User: The target is a DUF4347 domain-containing protein from Actinoplanes tereljensis.

Target sequence: MPVTDHPPLNVASPDCAKAFYAGLHPRCVRLHHAAGLADLRRVLARHRAAGLITLDLIGHSTRHHHLLRLGATPIDMLNPVVARFFRTLTLPPTIAAVRLLGCETAVSDAGRRTLRLLAHALRIPVYGTLAPLLKSHSNADGFDPAFRHLLVEAAALPTGAGRW

Starting minibinder: GEDDMRLAQRIYDVVKRLLRAEPSEQRAIIAELERLLKEFARRGRSGPGAAEVREILENTLEFIAESPRMRRIFALQGVDIEEFLRSIERS

Co-folded model of the target and the binder:
């Protein structure tokens, strides 16, 4: 099974929760909220799964660099506080990949670097997006695998080739 | 230590400021960034925490070197980006 086909653990920024719910099937049961990195750590500490999953971080992207935000906190690995958090984070072994599900999280120089540095820090595949994400890209469980072509793995991104 | 992280955070804030700055402000911000990066590089030479300092420094310099926007800013201001990077690496 491709890594991107594992069911998601959905962790959404609170400021997009209503839009996210409107796009999900009513039976989605794997949705949590994180207003920042401390909340993300808390969700991960309580996580239990029998099989492999993806960790799907869902949020709006920042205006100028299209970095995924959890609450007011951009996931920017150039920020040393953010970088230290992920370097010291112990992911549950059932998490096979992390996906940064904001609009165009793999497009800017900062975004592409963040994806690469996250993959290095977490030692698992990390994915971003090349396009805006729409409600139709989700199913009852979260991001629909039929649209995995909108995702790009950090390892596949050219170094220094960001458009921004 | 925590002083190193405070300097790293200041460097990050200056990088963000440079990316948003008007051209008339850019030369002064580049000079400030150079001073801070040289100080940070010196802290990465030895002692506890030096490995983290070097990692942060390398990530920051690599971003500056690879960013088309940064290259355009340095070119507009007449600052040799390669000499800027070499100068910091010599510190």
């Amino acid at each position: 099974m491709p890594v991107t086909d594992h069911p998601p653990l959905n962790v959404a920024s609170p400021d997009c929760a209503k839009a996210f719910y409107a796009g999900l099937h009513p039976r989605c049961v794997r949705l949590h909220h994180a207003a920042g990195l401390a909340d993300l750590r808390r969700v991960l500490a309580r996580h239990r799964a029998a099989g492999l999953i993806t960790l799907d971080l869902i949020g709006h992207s920042t205006r100028h660099h299209h970095l995924l935000r959890l609450g007011a906190t951009p996931i920017d690995m150039l920020n040393p506080v953010v970088a230290r958090f992920f370097r010291t984070l112990t992911l549950p072994p059932t998490i096979a990949a992390v996906r940064l599900l904001g609009c165009e999280t793999a497009v800017s120089d900062a975004g592409r670097r963040t994806l690469r540095l996250l993959a290095h820090a977490l030692r698992i595949p990390v994915y971003g997006t090349l396009a805006p994400l729409l409600k139709s890209h989700s199913n009852a469980d979260g991001f629909d695998p039929a649209f995995r072509h909108l995702l790009v793995e950090a390892a596949a991104l050219p170094t220094g080739a960001g458009r921004w | 230590g925590e002083d190193d992280m405070r300097l790293a955070q200041r460097i990050y804030d200056v990088v963000k400021r440079l990316l948003r700055a008007e051209p008339s402000e850019q030369r002064a911000i580049i000079a400030e960034l150079e001073r801070l990066l040289k100080e940070f590089a010196r802290r990465g030479r030895s002692g506890p925490g030096a490995a983290e300092v070097r990692e942060i420094l390398e990530n920051t310099l690599e971003f500056i070197a690879e960013s088309p926007r940064m290259r355009r800013i340095f070119a507009l201001q007449g600052v040799d980006i390669e000499e800027f990077l070499r100068s910091i690496e010599r510190s």

All structures and outcomes here are computed predictions of the binding interface, not measurements. What does the binder mutation N59E do?

Advisor: Binder N59, on helix 3, rests against target L117. With glutamate there, predicted binding is weaker, and the starting design remains the current lead. E59 keeps L117 and adds a salt bridge and a backbone hydrogen bond to target R113, but binder E52 loses its salt bridge to target R87. The new charge may cost more to accommodate than it returns.

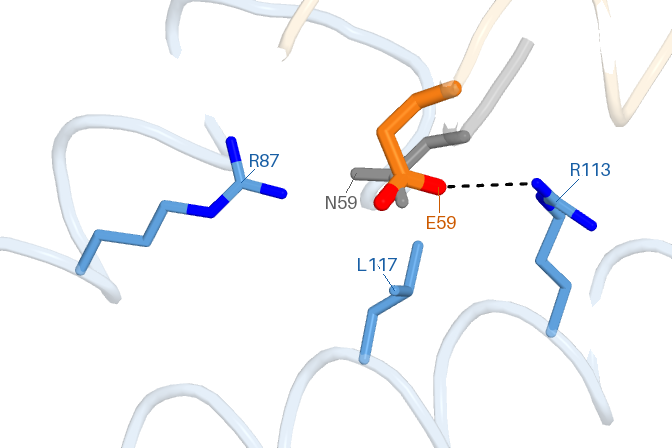
N59E near target R87, R113 and L117, with the old side chain gray, the new one orange and target residues blue. In every panel, a dashed line is a polar contact in that particular model; the text goes by what most predictions agree on, which may be fewer bonds.

User: What about A8S?

Advisor: Binder A8, on helix 1, sits against target P80. The modelled interface deteriorates sharply, and no reliable binding pose emerges. Serine's hydroxyl probably adds bulk and polarity where the proline ring leaves little room.

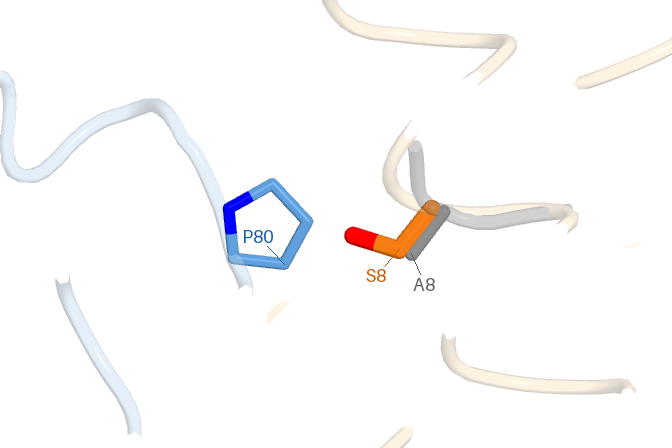
A8S laid onto the earlier design's pose, beside target P80.

User: How does E2I/E66R fare?

Advisor: Binder E2 grazes target R84, while E66 forms a salt bridge with target R113 and lies against G160. The pair is expected to hurt. I2 has no consistent contact, R66 only brushes target G160 and W164, and binder N59 loses target L117. Reversing a charge beside R113 is a plausible cause, though the two effects cannot be separated.

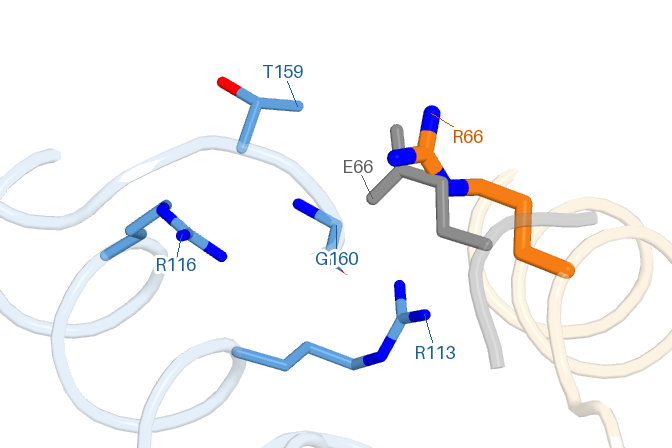
E66R with target R113, R116, T159 and G160.

User: What happens with E52D?

Advisor: Binder E52, on helix 3, forms salt bridges with target R84 and R87. Predicted binding is much weaker, and the design has no dependable pose. Aspartate keeps the charge but is one carbon shorter, so it probably lacks the reach these arginines require.

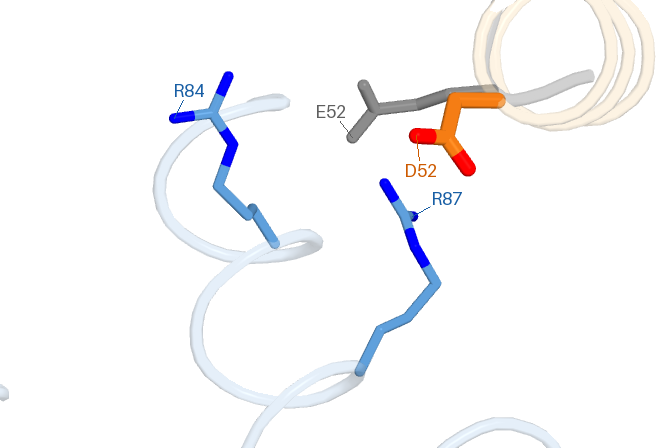
E52D with target R84 and R87.

User: And Y12L/F63M?

Advisor: Binder Y12, on helix 1, hydrogen-bonds to target D76 and lies across D76, L78, N79 and P80. Binder F63, on helix 3, presses on target L78 and R113. Replacing both is expected to hurt badly. The binder can no longer be placed with confidence, perhaps because the flexible replacements cannot reproduce the broad ring surfaces or the hydrogen bond. Either mutation could be responsible.

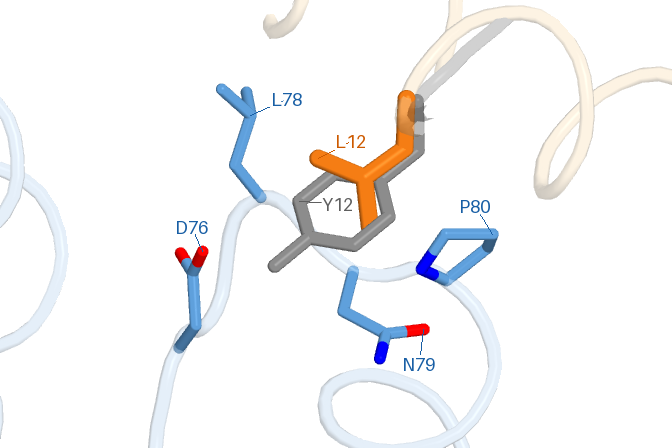
Y12L laid onto the earlier design's pose, with target D76, L78, N79 and P80.

User: What does Y12W/E52L do?

Advisor: Binder Y12 covers the target stretch from D76 to P80, and E52 pairs with target R84 and R87. Here the modelled interface deteriorates greatly. The binder adopts a different pose, with W12 on target N79 and V81, and L52 on target W164. Losing the hydroxyl and the charge together may remove what sets its orientation.

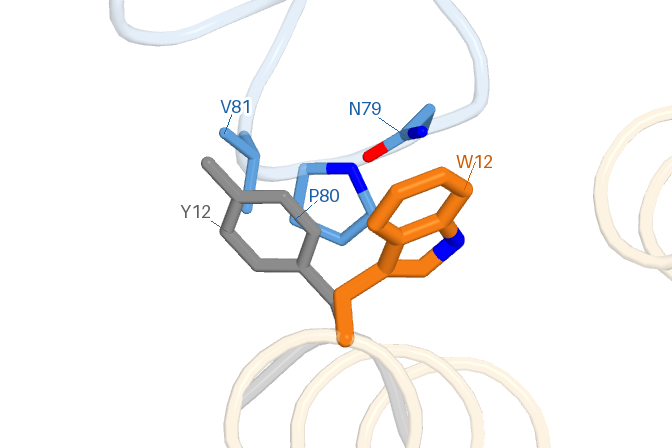
Y12W with target N79, P80 and V81, the old binder laid onto the new pose.

User: What about F63Y?

Advisor: The ring of binder F63 meets target L78 and R113. With tyrosine the modelled interface improves, making this design the current lead. Y63 keeps both contacts. Nearby, binder N59 leaves target L117 and hydrogen-bonds to the backbone of target M77 and to R113. The added hydroxyl may settle helix 3 into a position that favors this network.

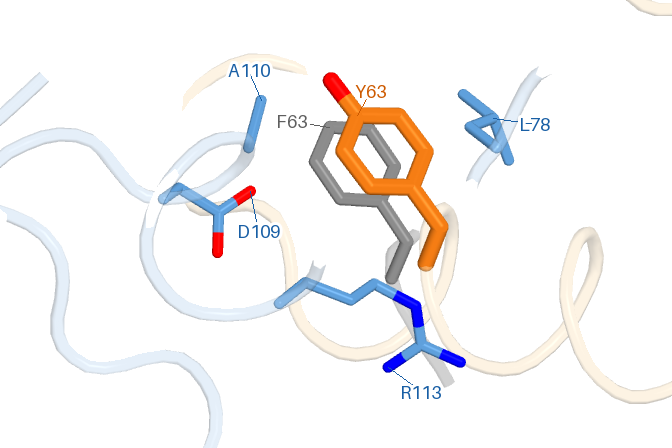
F63Y with target L78, D109, A110 and R113.

User: How does A8G fare?

Advisor: The methyl group of binder A8 touches target P80. Predicted binding is stronger without it, so A8G joins F63Y in the current lead. G8 hardly contacts P80, so no new contact explains the gain. Taken with the serine result, it suggests that a smaller residue lets helix 1 sit more comfortably over the proline.

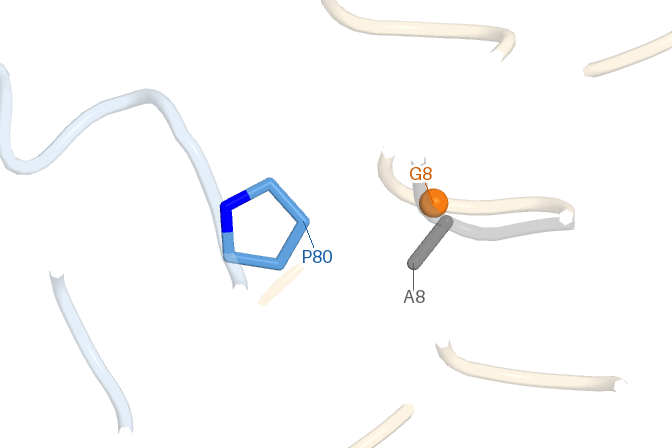
A8G beside target P80.

User: What happens with G1S/M5I?

Advisor: Binder G1 brushes target R84, while M5, on helix 1, spreads over target P80, V81 and R84. This design has far weaker predicted binding. S1 still only brushes R84, and I5 retains R84 but loses P80 and V81. Branched isoleucine probably cannot match methionine's flexible reach, although G1S may contribute.

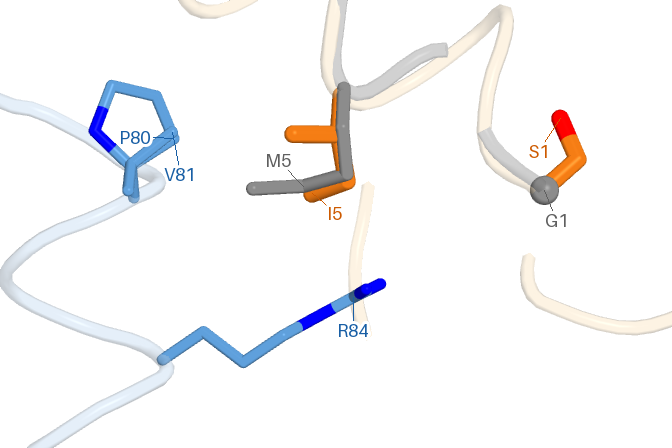
G1S/M5I with target P80, V81 and R84.

User: And E62R/S67E?

Advisor: Binder E62, on helix 3, forms a salt bridge with target R113, and S67, in the following loop, grazes target D109. The modelled interface deteriorates severely. R62 contacts target R113 and W164, bringing two positive charges together, while E67 just reaches target H65. Binder N59 also loses its bond to target M77. Charge repulsion is a likely contributor, but neither mutation is tested alone.

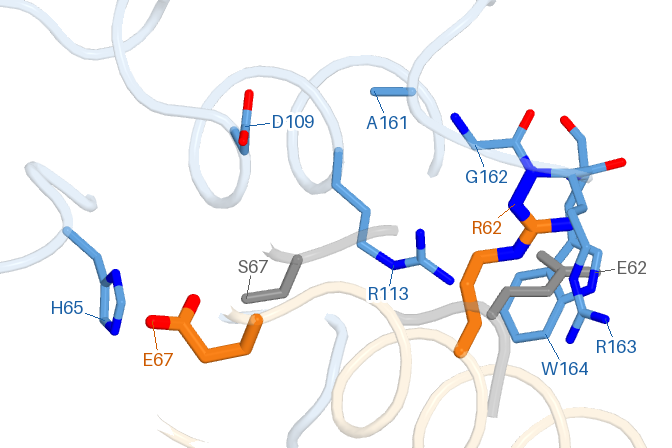
E62R/S67E with target residues including H65, D109, R113 and W164.

User: What does L19E/E55Y do?

Advisor: Binder L19, on helix 1, lightly touches target H65, and E55, on helix 3, makes a salt bridge with target R87. Together the mutations are expected to help, and both enter the current lead. E19 hydrogen-bonds to H65, and Y55 lies against R87. Binder K16 gains a salt bridge to target D76 and binder P68 meets target D109, though E52 loses its bridge to R87. The added polar contacts along helix 1 may outweigh the lost charge pairing.

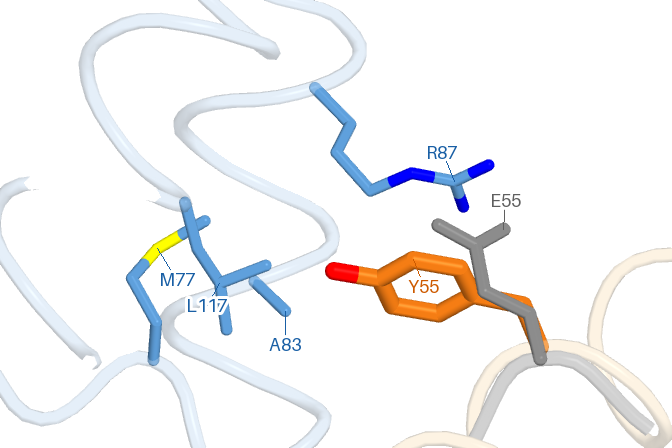
E55Y with target M77, A83, R87 and L117.

User: What about E62G?

Advisor: Binder E62 pairs with target R113. Predicted binding is about the same with glycine, and the current lead keeps E62. G62 only skims target R113 and W164. The bridge seems dispensable, possibly because other binder residues also engage R113.

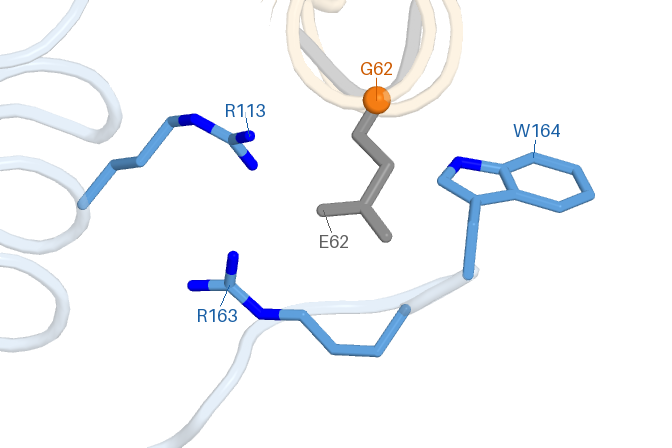
E62G with target R113, R163 and W164.

User: How does S67L/P68R fare?

Advisor: Binder S67 has no stable target contact in the current lead, while P68, starting helix 4, rests on target D109. The modelled interface deteriorates. Neither new residue holds a contact. Binder N59 trades its bond to target M77 for contact with L117, and binder E2 and Y12 lose target R84 and P80, respectively. Such distant losses suggest that altering this turn shifts how the binder sits.

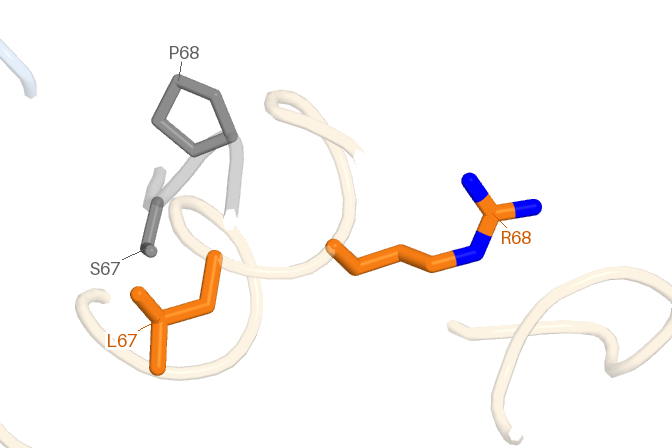
S67L/P68R, the old binder laid onto the new pose, with no target residue close enough to draw.

User: What happens with T60S?

Advisor: Binder T60, on helix 3, has only glancing contact with target L78. The modelled interface is essentially unchanged, and the mutation is not kept. S60 touches L78 just as lightly, so the missing methyl probably matters little. Binder E2 loses its bridge to target R84 at no evident cost.

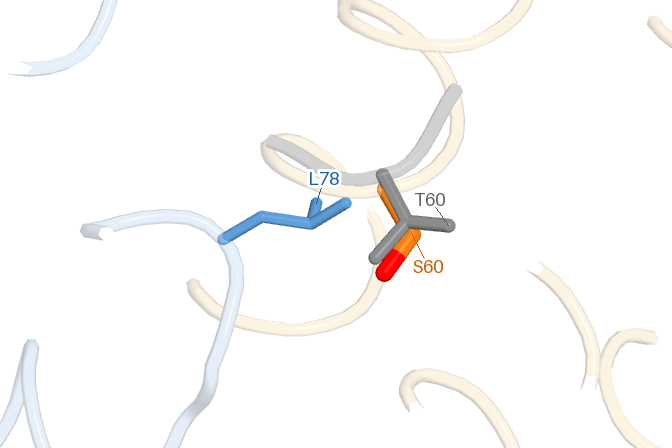
T60S beside target L78.

User: And Y55E?

Advisor: Binder Y55 leans on target R87. Restoring glutamate leaves predicted binding about level, so the current lead retains tyrosine. E55 scarcely reaches R87, and binder P68 loses target D109. Because this design still carries L19E, that mutation probably supplies most of the gain from L19E/E55Y.

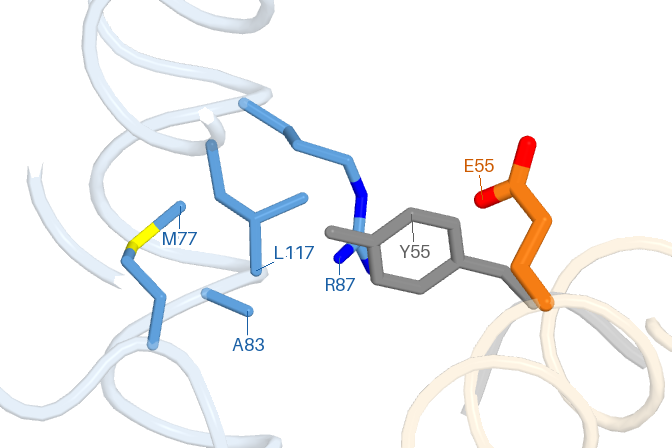
Y55E with target M77, A83, R87 and L117.

User: What does E2Q do?

Advisor: In the current lead, binder E2 forms a salt bridge with target R84. Removing its charge is expected neither to help nor to hurt, and E2 stays. Q2 makes no lasting contact, and binder P68 again loses target D109. A bridge at the tip of helix 1 may be too exposed to add much.

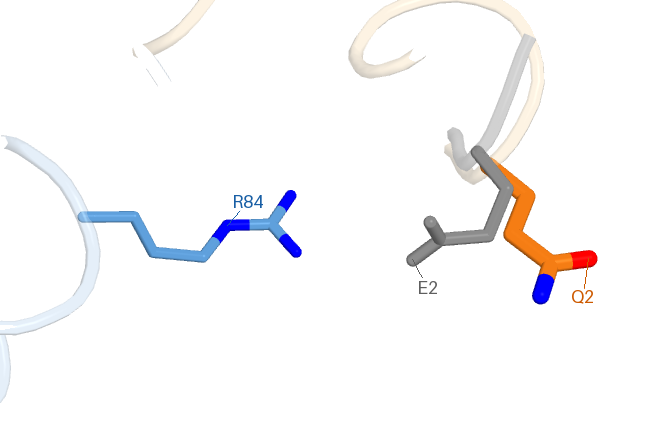
E2Q beside target R84.

User: What about Y55V/N59I?

Advisor: Binder Y55 contacts target R87, and N59 hydrogen-bonds to the target's M77 backbone and R113. Predicted binding becomes much weaker. V55 has no consistent partner, and I59 merely grazes target M77, L78 and L117. Binder E52 regains target R87, but binder Y12 and P68 lose target P80 and D109, respectively. Isoleucine's side chain cannot form hydrogen bonds, a likely cause, though valine may share the blame.

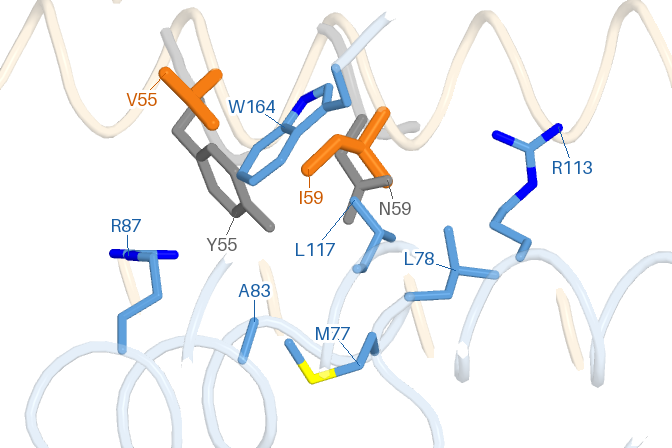
Y55V/N59I with target residues including M77, L78, R87, R113 and L117.

User: Which design is best overall, and what does this target want from a binder?

Advisor: The best design carries A8G/L19E/E55Y/F63Y. Its modelled interface is confidently predicted and far better than the starting one.

Final sequence: GEDDMRLGQRIYDVVKRLERAEPSEQRAIIAELERLLKEFARRGRSGPGAAEVRYILENTLEYIAESPRMRRIFALQGVDIEEFLRSIERS

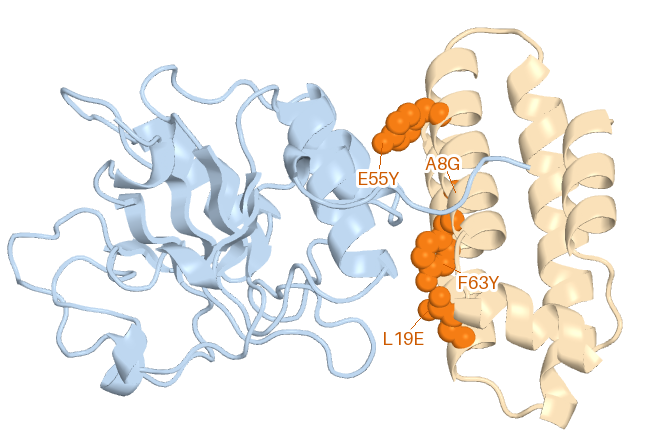
The whole final complex, with the target pale blue, the binder pale orange and the side chains that differ from the start as orange spheres.

The predictions favor a binder whose helices 1 and 3 fit closely around the target stretch from D76 to V81. On helix 1, that means a long, flexible methionine at 5, a minimal residue at 8, with glycine preferred, and a tyrosine at 12 that both covers the loop and bonds to target D76. Binder K16 and E19 extend the polar contacts to target D76 and H65.

On helix 3, they favor glutamate at 52 to reach target R84, a hydrophobic residue like I56 against target P80, a neutral asparagine at 59 for hydrogen bonds to target M77 and R113, and tyrosine at 63 over target L78, A110 and R113. Binder E66 complements target R113 and R116, while binder L61, L85 and E89 contact target W164. Binder positions 2, 55, 60 and 62 each tolerate at least one substitution.

The predictions argue against serine at 8, a shorter acid at 52 and glutamate at 59. Less certainly, since the evidence comes from paired mutations, they also disfavor branched hydrophobic residues at 5 or 59, replacing Y12, removing the ring at 63, disturbing the turn at P68, and placing arginine at 62 or 66 beside the target's R113.